Reading an antibody interface on a Tox-URI2 domain

A glutamate sat on a strand of the target between a phenylalanine and a leucine, offering a negative charge amid hydrophobic surface. The target was a bacterial Tox-URI2 domain-containing protein, and the binder was an antibody Fv. All structures and effects described here came from computation, and none from experiment.

Target sequence: MKPHGNSHDNMDEHHLYEILDKQENDIFKYGVSGDPLKEDGTSPRAEKQIRFLNKAVGWLRYFGEVLLTGIKGRKTAEDIENQYIEEYRKKHGRKPRGNS

Starting binder: VH: QVQLQQSGAELVRPGTSVKMSCKAAGYLFEYFPTGWIKQRPGHGLEWIGDILPKNGKTNYNEKFKVKATLTADTSSVTAYMQLSSLTSEDSAIYYCTRAYHRFFGYWGQGTLVTVSA VL: DIVMTQSPSSLAMSVGQKVTLSCKSSQSLLGSKNQMNLLAWYQQKPGQSPKMLVYFASKRDSGVPDRFIGSGSGTDFTLTISSVQAEDLADYFCQQSVSKPLTFGAGTKLELK

A model of the two together, with the target as the first chain:
Amino acid sequence: MKPHGNSHDNMDEHHLYEILDKQENDIFKYGVSGDPLKEDGTSPRAEKQIRFLNKAVGWLRYFGEVLLTGIKGRKTAEDIENQYIEEYRKKHGRKPRGNS
Amino acid sequence: QVQLQQSGAELVRPGTSVKMSCKAAGYLFEYFPTGWIKQRPGHGLEWIGDILPKNGKTNYNEKFKVKATLTADTSSVTAYMQLSSLTSEDSAIYYCTRAYHRFFGYWGQGTLVTVSA
Amino acid sequence: DIVMTQSPSSLAMSVGQKVTLSCKSSQSLLGSKNQMNLLAWYQQKPGQSPKMLVYFASKRDSGVPDRFIGSGSGTDFTLTISSVQAEDLADYFCQQSVSKPLTFGAGTKLELK
Repeated sequence: MKPHGNSHDNMDEHHLYEILDKQENDIFKYGVSGDPLKEDGTSPRAEKQIRFLNKAVGWLRYFGEVLLTGIKGRKTAEDIENQYIEEYRKKHGRKPRGNS
Repeated sequence: QVQLQQSGAELVRPGTSVKMSCKAAGYLFEYFPTGWIKQRPGHGLEWIGDILPKNGKTNYNEKFKVKATLTADTSSVTAYMQLSSLTSEDSAIYYCTRAYHRFFGYWGQGTLVTVSA
Repeated sequence: DIVMTQSPSSLAMSVGQKVTLSCKSSQSLLGSKNQMNLLAWYQQKPGQSPKMLVYFASKRDSGVPDRFIGSGSGTDFTLTISSVQAEDLADYFCQQSVSKPLTFGAGTKLELK
């Protein structure tokens, strides 16, 4: 049985994605996922969140992009995610709103 | 913190090759593309290309595809650029960069290459 | 290739004056997936590497004084310095990240009178 996709022991490939807020001209969130990318390169995990966020506000405000692919292992993926979050914090004095 | 330390200035003859280095620190080097940018007085800034150290995949500006060869060594945490068949047009400062959201958020200090007859 | 056109090529100003630098692109810089304007502004002081001032057209990088104001969308962008200081003497470049090859404007040189 495979480890759960979020465990540090998961050695499957991961990707890093961002969710952007067009209204605030800002990064809303960084995230990682071990789910396979779709054939067009989009992240199912990111797209699910984006659909929820846009439905809640009633218009296409949030958009996503995959920033890195081919990350081996959940721990490495989380380290990269944390590096992005920390770089954002150093630049802007706070975490992205979706990472707080 | 992200740091990019480039090799020292080079004085070289036309028709030779030169290889410069960009040593990285403060981030997971193999997962972030390293970019290279040329600056000549009067010609502004030109993107040469980038390389992903993890797998060696490169993207080149077609203008530089024959001139420049990008490599990376994950064990030494260093990216390299070799310029071949040097001419006076290759005299420039060359920067390595690491991206921040597709932009050049982090820059090395530059390597001056002087090609003199 | 996306052509980036900056104007003016040079500008002489007195301390305290308002400066507006123009950058126009041959194509829209709106990202097709992320819907952000994929434009950055860089400052390069004599003898130094370029430093990113603004990304996503208007978001200031850390340590950049609030007198630096990026604006615009699509194909027309500006960098405004609301009250020029002596330390703002530099070359300023815009750069698009919509498509490869990534391209820069030719720059605007800001000088003191």

Numbering is sequential along each chain and follows no antibody scheme. Binder residues are marked heavy or light, and unmarked residues belong to the target.

In the starting design, that glutamate, Glu65, formed a salt bridge with heavy Arg102. Heavy CDR-H1 lay against the helix bearing Asp79, Ile80 and Gln83, while heavy Arg98 paired with Glu87 and light Asp61 with Lys91. The light chain also covered Leu20 and Asn25. Each variant was built on the running best and compared with it.

The first variant, heavy p.Leu28Ile/p.Arg102Lys, was predicted to bind more tightly. In CDR-H1, heavy Leu28 had packed against Asp79 and Ile80, whereas isoleucine touched only Ile80. In CDR-H3, lysine preserved the packing and salt bridge with Glu65. Heavy Gly26 and heavy Tyr31 gained hydrogen bonds to Gln83 and the Lys72 backbone, so a small resettling of the loop may have supplied the benefit. Both mutations were carried forward.

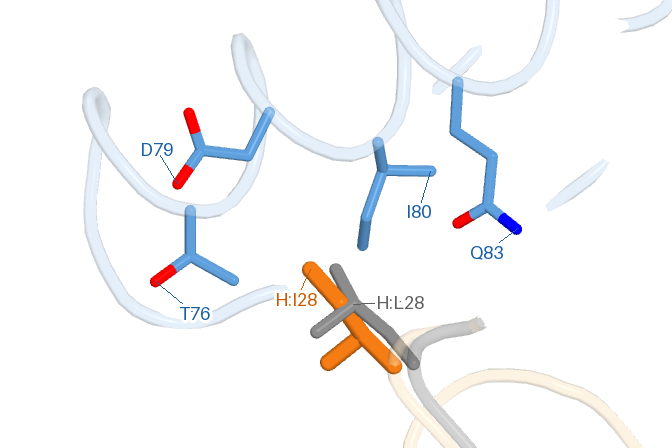
Heavy p.Leu28Ile beside Thr76, Asp79, Ile80 and Gln83, with the old side chain gray, the new one orange and target residues blue. Throughout, dashed lines are the polar contacts of just the one model drawn; the text counts only contacts that most of the models share.

With heavy p.Lys54Gln/light p.Met36Gly, predicted binding was improved. Heavy position 54, in CDR-H2, moved its contact from Gly70 to Thr76. Light Met36, in CDR-L1, had rested on Leu20 and Asn25, while glycine only grazed Phe63. The binder shifted, bringing heavy Ile28 onto Gln83 and heavy Tyr31 onto Asp79 and Gln83. Removing the methionine may have made room for this seating, though the two mutations were not separated. This became the running best.

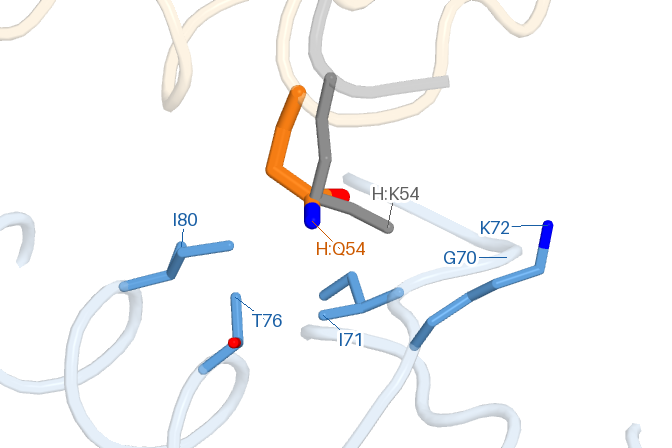
Heavy p.Lys54Gln near Gly70, Ile71, Lys72, Thr76 and Ile80, with the old binder laid onto the new pose.

Heavy p.Ile28Leu/p.His101Val/p.Phe104Pro was computed to be strongly unfavorable. Heavy His101, in CDR-H3, had hydrogen bonded to Glu18 and packed on Ile27; valine, shorter and nonpolar, scarcely reached either. Heavy Leu28 lay on Asp79 and Ile80 instead of Gln83, and heavy Tyr31 lost its new contacts. Heavy position 104 had no lasting target contact with either residue.

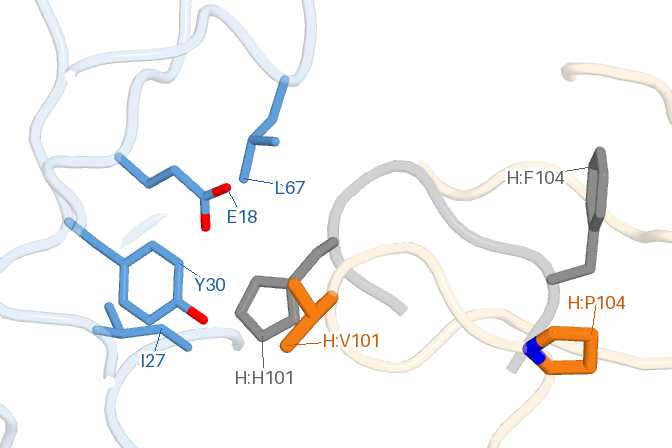
Heavy p.His101Val/p.Phe104Pro with Glu18, Ile27, Tyr30 and Leu67.

Predicted binding was reduced by heavy p.Pro33Asn/p.His101Val/light p.Gly36Met. Heavy Pro33, in CDR-H1, had packed on Leu68, a hydrophobic contact that asparagine did not maintain. Heavy Val101 still touched Ile27 but could not hydrogen bond to Glu18. The restored methionine reached Asn25, and heavy Tyr31 again left Asp79 and Gln83.

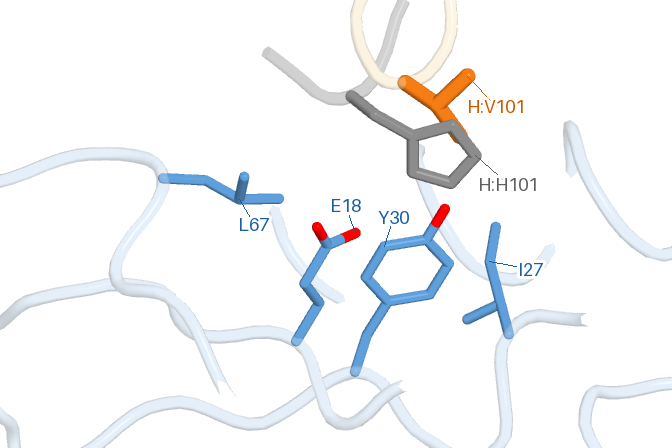
Heavy p.His101Val among Glu18, Ile27, Tyr30 and Leu67.

The pair heavy p.His101Val/light p.Gly36Met was expected to hurt. Methionine recovered both Leu20 and Asn25, but valine made only glancing contacts and the pose shifted. The proline mutation was therefore not needed for a loss, and the extra light-chain packing did not make up for the other changes.

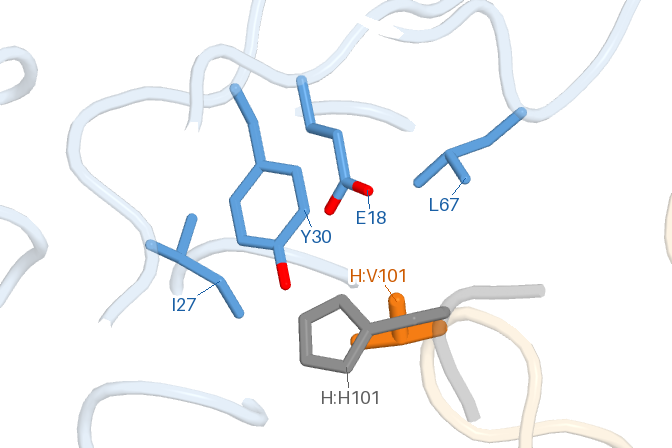
The site of heavy p.His101Val, with Glu18, Ile27, Tyr30 and Leu67.

Heavy p.Arg98His/light p.Asp61Trp was predicted to be very harmful. Heavy Arg98 in CDR-H3 and light Asp61 in CDR-L2 had formed salt bridges with Glu87 and Lys91, one helical turn apart. Histidine is shorter than arginine and mostly neutral, and tryptophan has no charge. No reliable pose emerged, so losing the two bridges was a plausible but unconfirmed cause.

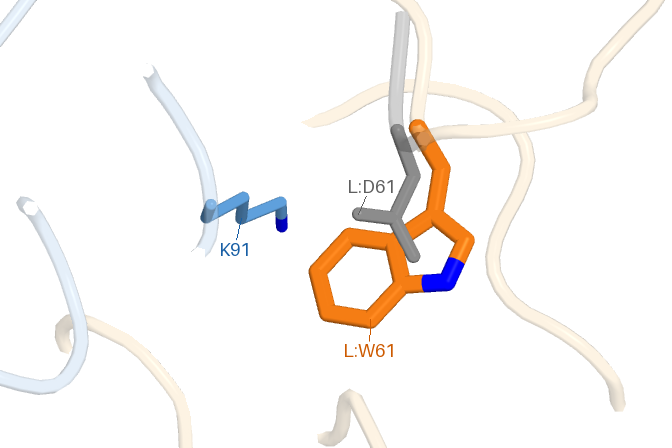
Light p.Asp61Trp beside Lys91, with the variant laid onto the earlier design's pose.

The variant heavy p.Ile28Leu/p.Phe104Pro was predicted to bind far more weakly. Leucine again packed on Asp79 and Ile80, while heavy Tyr31 lost Asp79, Gln83 and its backbone hydrogen bond to Tyr84. A large loss thus occurred even with heavy His101 intact. Proline might have distorted CDR-H3 without touching the target, but the contacts could not show that.

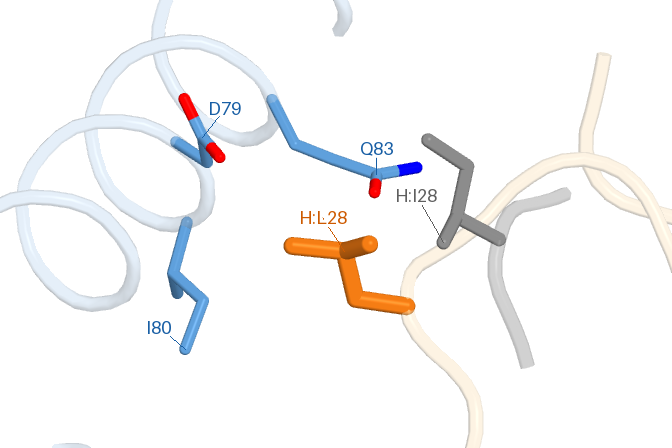
Heavy p.Ile28Leu against Asp79, Ile80 and Gln83.

For heavy p.Ile28Leu/p.His101Val, predicted binding was greatly reduced. The Glu18 hydrogen bond disappeared, and heavy Tyr31 gave up the same three contacts. Every pair drawn from the earlier triple with heavy Leu28 had cost heavily, suggesting that this pose preferred the beta-branched isoleucine, although the mutation was never tested alone.

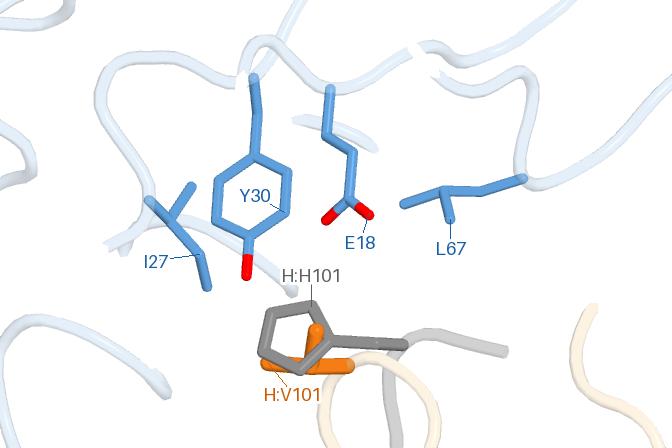
Heavy p.His101Val facing Glu18, Ile27, Tyr30 and Leu67.

Heavy p.Lys102Phe/light p.Asn34Tyr was expected to hurt badly. Phenylalanine kept the packing on Glu65 and Leu67 but lost the salt bridge. Light Asn34, in CDR-L1, had hydrogen bonded to Lys22 and the Leu60 backbone, whereas tyrosine merely brushed the surface around Glu65. Light Lys33 also lost its bridge to Asp40. Aromatic bulk was apparently a poor exchange for these polar pairings.

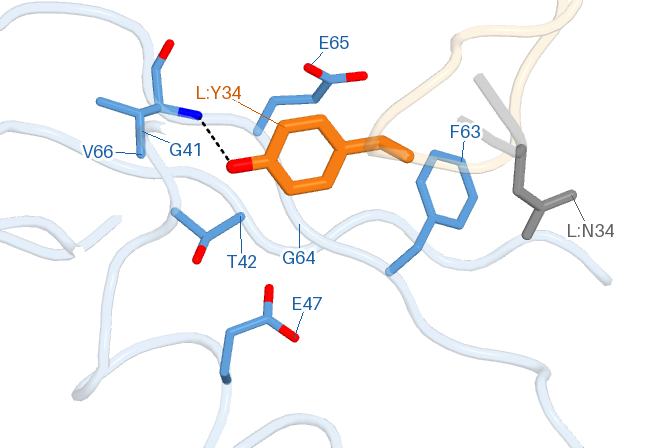
Light p.Asn34Tyr near Gly41, Thr42, Glu47, Phe63, Gly64, Glu65 and Val66, with the old binder laid onto the new pose.

Light p.Gly36Ile/p.Phe56Gln was computed to be highly unfavorable. Light Phe56, in CDR-L2, had packed on Leu20. Glutamine hardly touched it, and the new isoleucine took over that contact. The binder shifted and heavy Tyr31 left Asp79 and Gln83, as with methionine at light position 36. A side chain there may have obstructed the preferred seating.

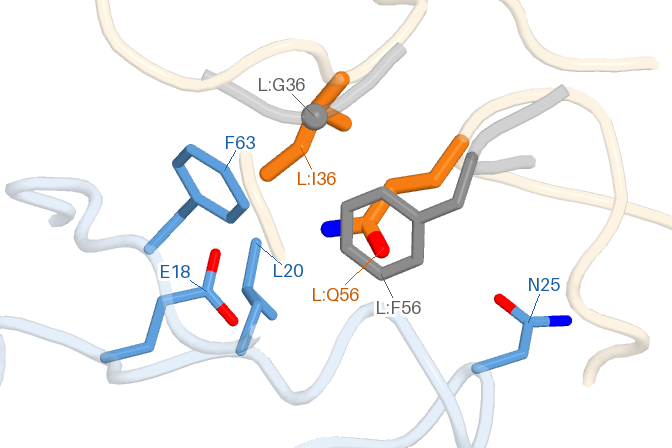
Light p.Gly36Ile/p.Phe56Gln with Glu18, Leu20, Asn25 and Phe63.

Predicted binding was sharply reduced with heavy p.Ile28Leu/p.Leu52Glu/light p.Tyr55His. Heavy Leu52, in CDR-H2, had packed on Leu68, an unpromising neighbor for a carboxylate. Light Tyr55, in the framework, had only skimmed Lys91, and heavy Ile28 had rested on Gln83. The complex could not be placed with confidence, leaving the new contacts unknown.

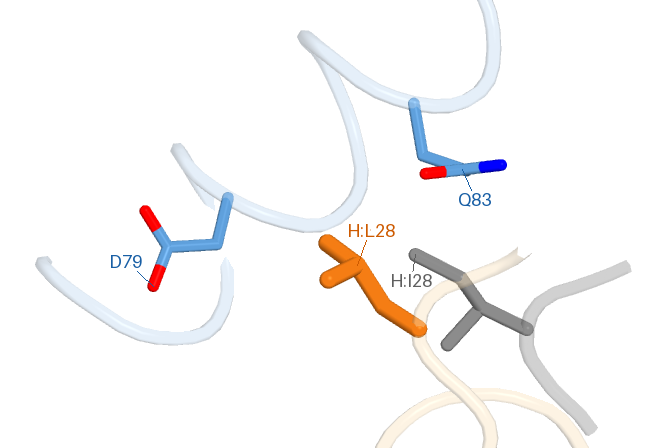
Heavy p.Ile28Leu near Asp79 and Gln83.

The combination heavy p.Tyr100Phe/light p.Phe56Leu was predicted to bind much more weakly. Heavy Tyr100, in CDR-H3, had both packed on Lys91 and hydrogen bonded to it, and phenylalanine lacks the hydroxyl. Leucine replaced the ring that had lain on Leu20. With no trustworthy pose, the contacts could not explain so large an effect from two conservative mutations.

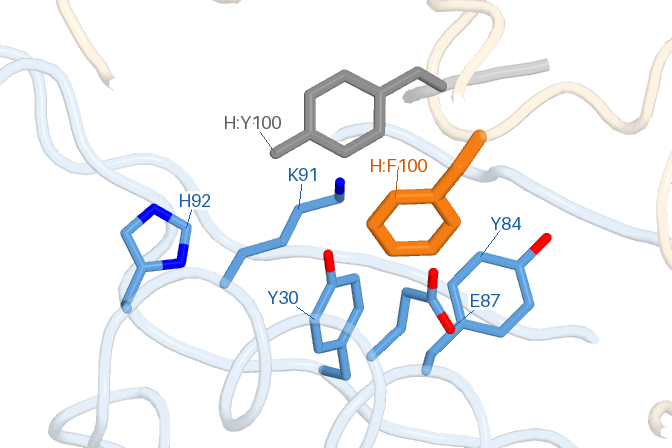
Heavy p.Tyr100Phe with Tyr30, Tyr84, Glu87, Lys91 and His92.

Heavy p.Phe32Arg/p.Asn55Thr/p.His101Asn was predicted to be severely harmful. Heavy Phe32, in CDR-H1, had packed across Gln83, Tyr84 and Glu87. Arginine kept Tyr84, hydrogen bonded to it and formed a salt bridge with Glu87. However, threonine lost the hydrogen bonds that heavy Asn55 had made from CDR-H2 to the Thr69 and Gly70 backbone, and heavy Asn101 lost Glu18. A new salt bridge did not guarantee a better interface.

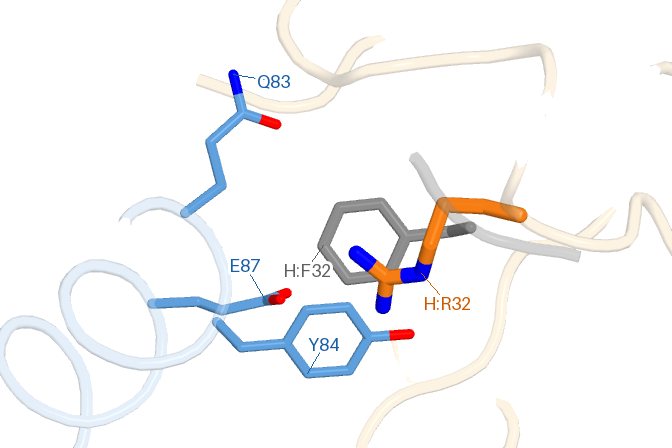
Heavy p.Phe32Arg beside Gln83, Tyr84 and Glu87.

Heavy p.Leu52Gly/light p.Gly36Asp was expected to hurt considerably. Glycine abandoned Leu68, and aspartate sat loosely near Leu20 and Asn25 with no positive partner. Light Leu38 also lost its packing on Glu65. Lost hydrophobic contact and an unpaired charge could each have contributed.

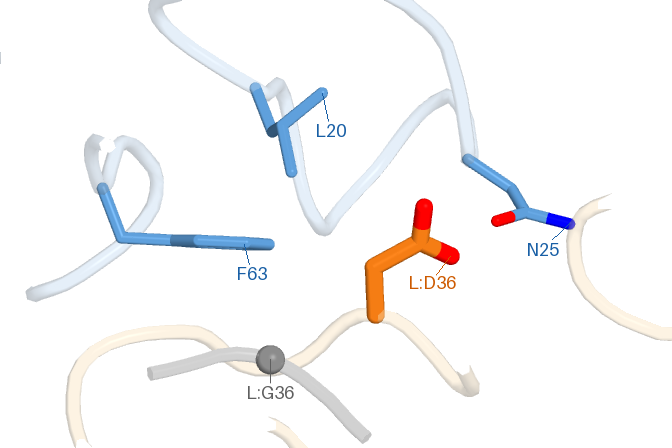
Light p.Gly36Asp near Leu20, Asn25 and Phe63.

For heavy p.Leu52Ile/light p.Ser58His, the computed effect was very unfavorable. Isoleucine failed to hold Leu68, suggesting that shape mattered as well as hydrophobicity. Light Ser58, in CDR-L2, had hydrogen bonded to Asn25, which histidine did only through a backbone bond. Heavy Ile28 and heavy Tyr31 both lost their packing on Gln83.

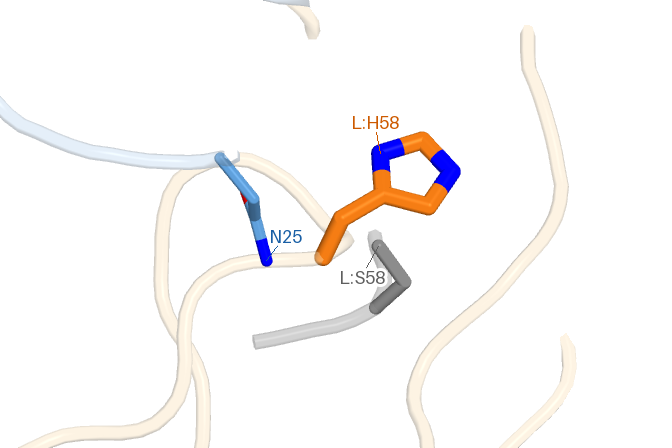
Light p.Ser58His next to Asn25.

Heavy p.Leu52Phe/light p.Lys33Thr greatly reduced predicted binding. Phenylalanine missed Leu68 and lay lightly against Thr69 and Gly70. In CDR-L1, short, neutral threonine gave up the Asp40 salt bridge and most of the Thr42 contact, and the pose shifted. No replacement for heavy Leu52 had shown packing on Leu68, though each came with other mutations.

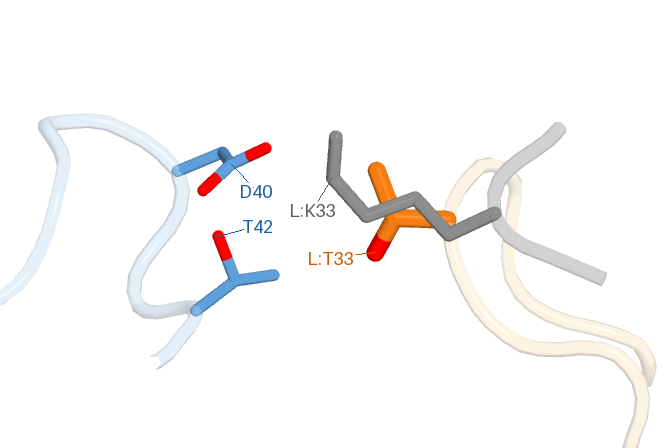
Light p.Lys33Thr near Asp40 and Thr42.

Heavy p.Gln54Ile/light p.Lys33Arg/p.Phe56Pro was predicted to be helpful. Arginine stayed on Thr42 but moved its salt bridge from Asp40 to Glu65, joining heavy Lys102. Light Gln35 and light Leu38 gained packing on Phe63. Heavy Ile54 scarcely met Thr76 and Ile80, and proline gave up Leu20, so the ring at light position 56 was dispensable in this setting. The denser contacts around Glu65 were the likeliest source of the gain. All three mutations entered the running best.

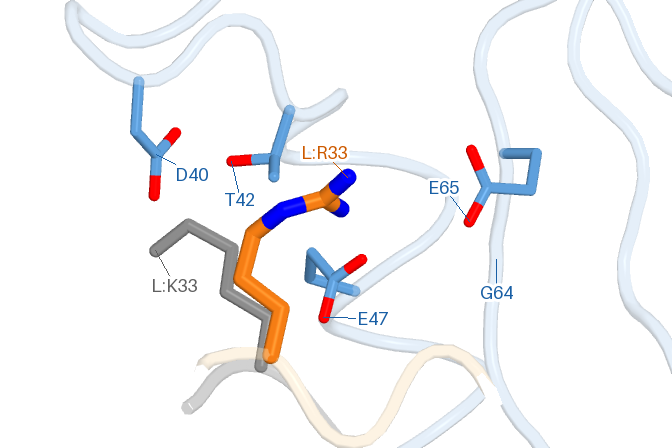
Light p.Lys33Arg with Asp40, Thr42, Glu47, Gly64 and Glu65.

With heavy p.Tyr27Phe/p.Tyr100Lys/light p.Leu38Arg, predicted binding was much reduced. Heavy position 27, in CDR-H1, stayed marginal, while heavy position 100 left Lys91 for Leu67, perhaps through charge repulsion. In CDR-L1, light Arg38 formed a salt bridge with Glu65 but lost the leucine's packing on Phe63. The pose shifted, and further positive charge near that glutamate did not compensate.

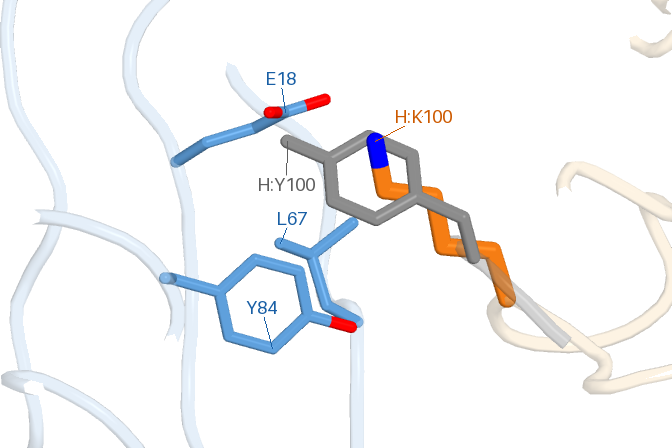
Heavy p.Tyr100Lys with Glu18, Leu67 and Tyr84, the old binder laid onto the new pose.

The best design overall carried heavy p.Leu28Ile/p.Lys54Ile/p.Arg102Lys and light p.Lys33Arg/p.Met36Gly/p.Phe56Pro. It had a confidently modelled interface and was predicted to bind far more tightly than the start.

Final binder: VH: QVQLQQSGAELVRPGTSVKMSCKAAGYIFEYFPTGWIKQRPGHGLEWIGDILPINGKTNYNEKFKVKATLTADTSSVTAYMQLSSLTSEDSAIYYCTRAYHKFFGYWGQGTLVTVSA VL: DIVMTQSPSSLAMSVGQKVTLSCKSSQSLLGSRNQGNLLAWYQQKPGQSPKMLVYPASKRDSGVPDRFIGSGSGTDFTLTISSVQAEDLADYFCQQSVSKPLTFGAGTKLELK

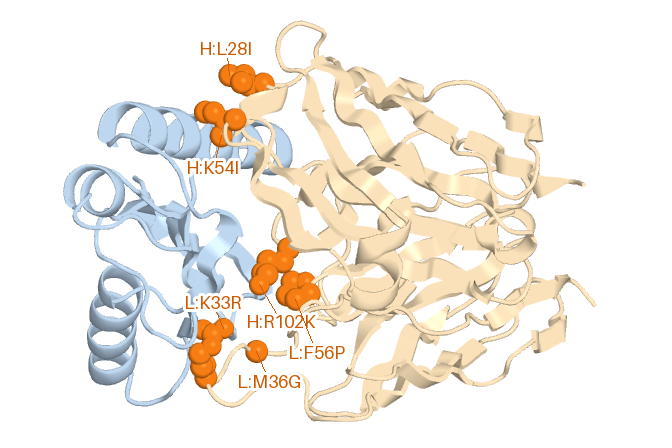
The whole final complex, with the target pale blue, the binder pale orange and side chains that differ from the start as orange spheres.

Because mutations came in groups, the preferences at single positions remained inferences. Around Glu65, the predictions favored long positive side chains at heavy 102 and light 33, leucine at light 38 against Phe63, and asparagine at light 34 for Lys22 and the Leu60 backbone. Along the helix, they favored isoleucine at heavy 28, aromatic rings at heavy 31, 32 and 100, and the opposite charges of heavy Arg98 and light Asp61 facing Glu87 and Lys91. Between these patches, they favored heavy Pro33 and heavy Leu52 on Leu68, heavy Asn55 for the Thr69 and Gly70 backbone, and heavy His101, which could both bond to Glu18 and pack on Ile27.

The predictions argued against adding a side chain at light 36, reshaping heavy 52, or trading established polar pairs for bulk. They also disfavored new salt bridges bought at the cost of packing, and changes that pulled heavy Tyr31 away from Asp79 and Gln83.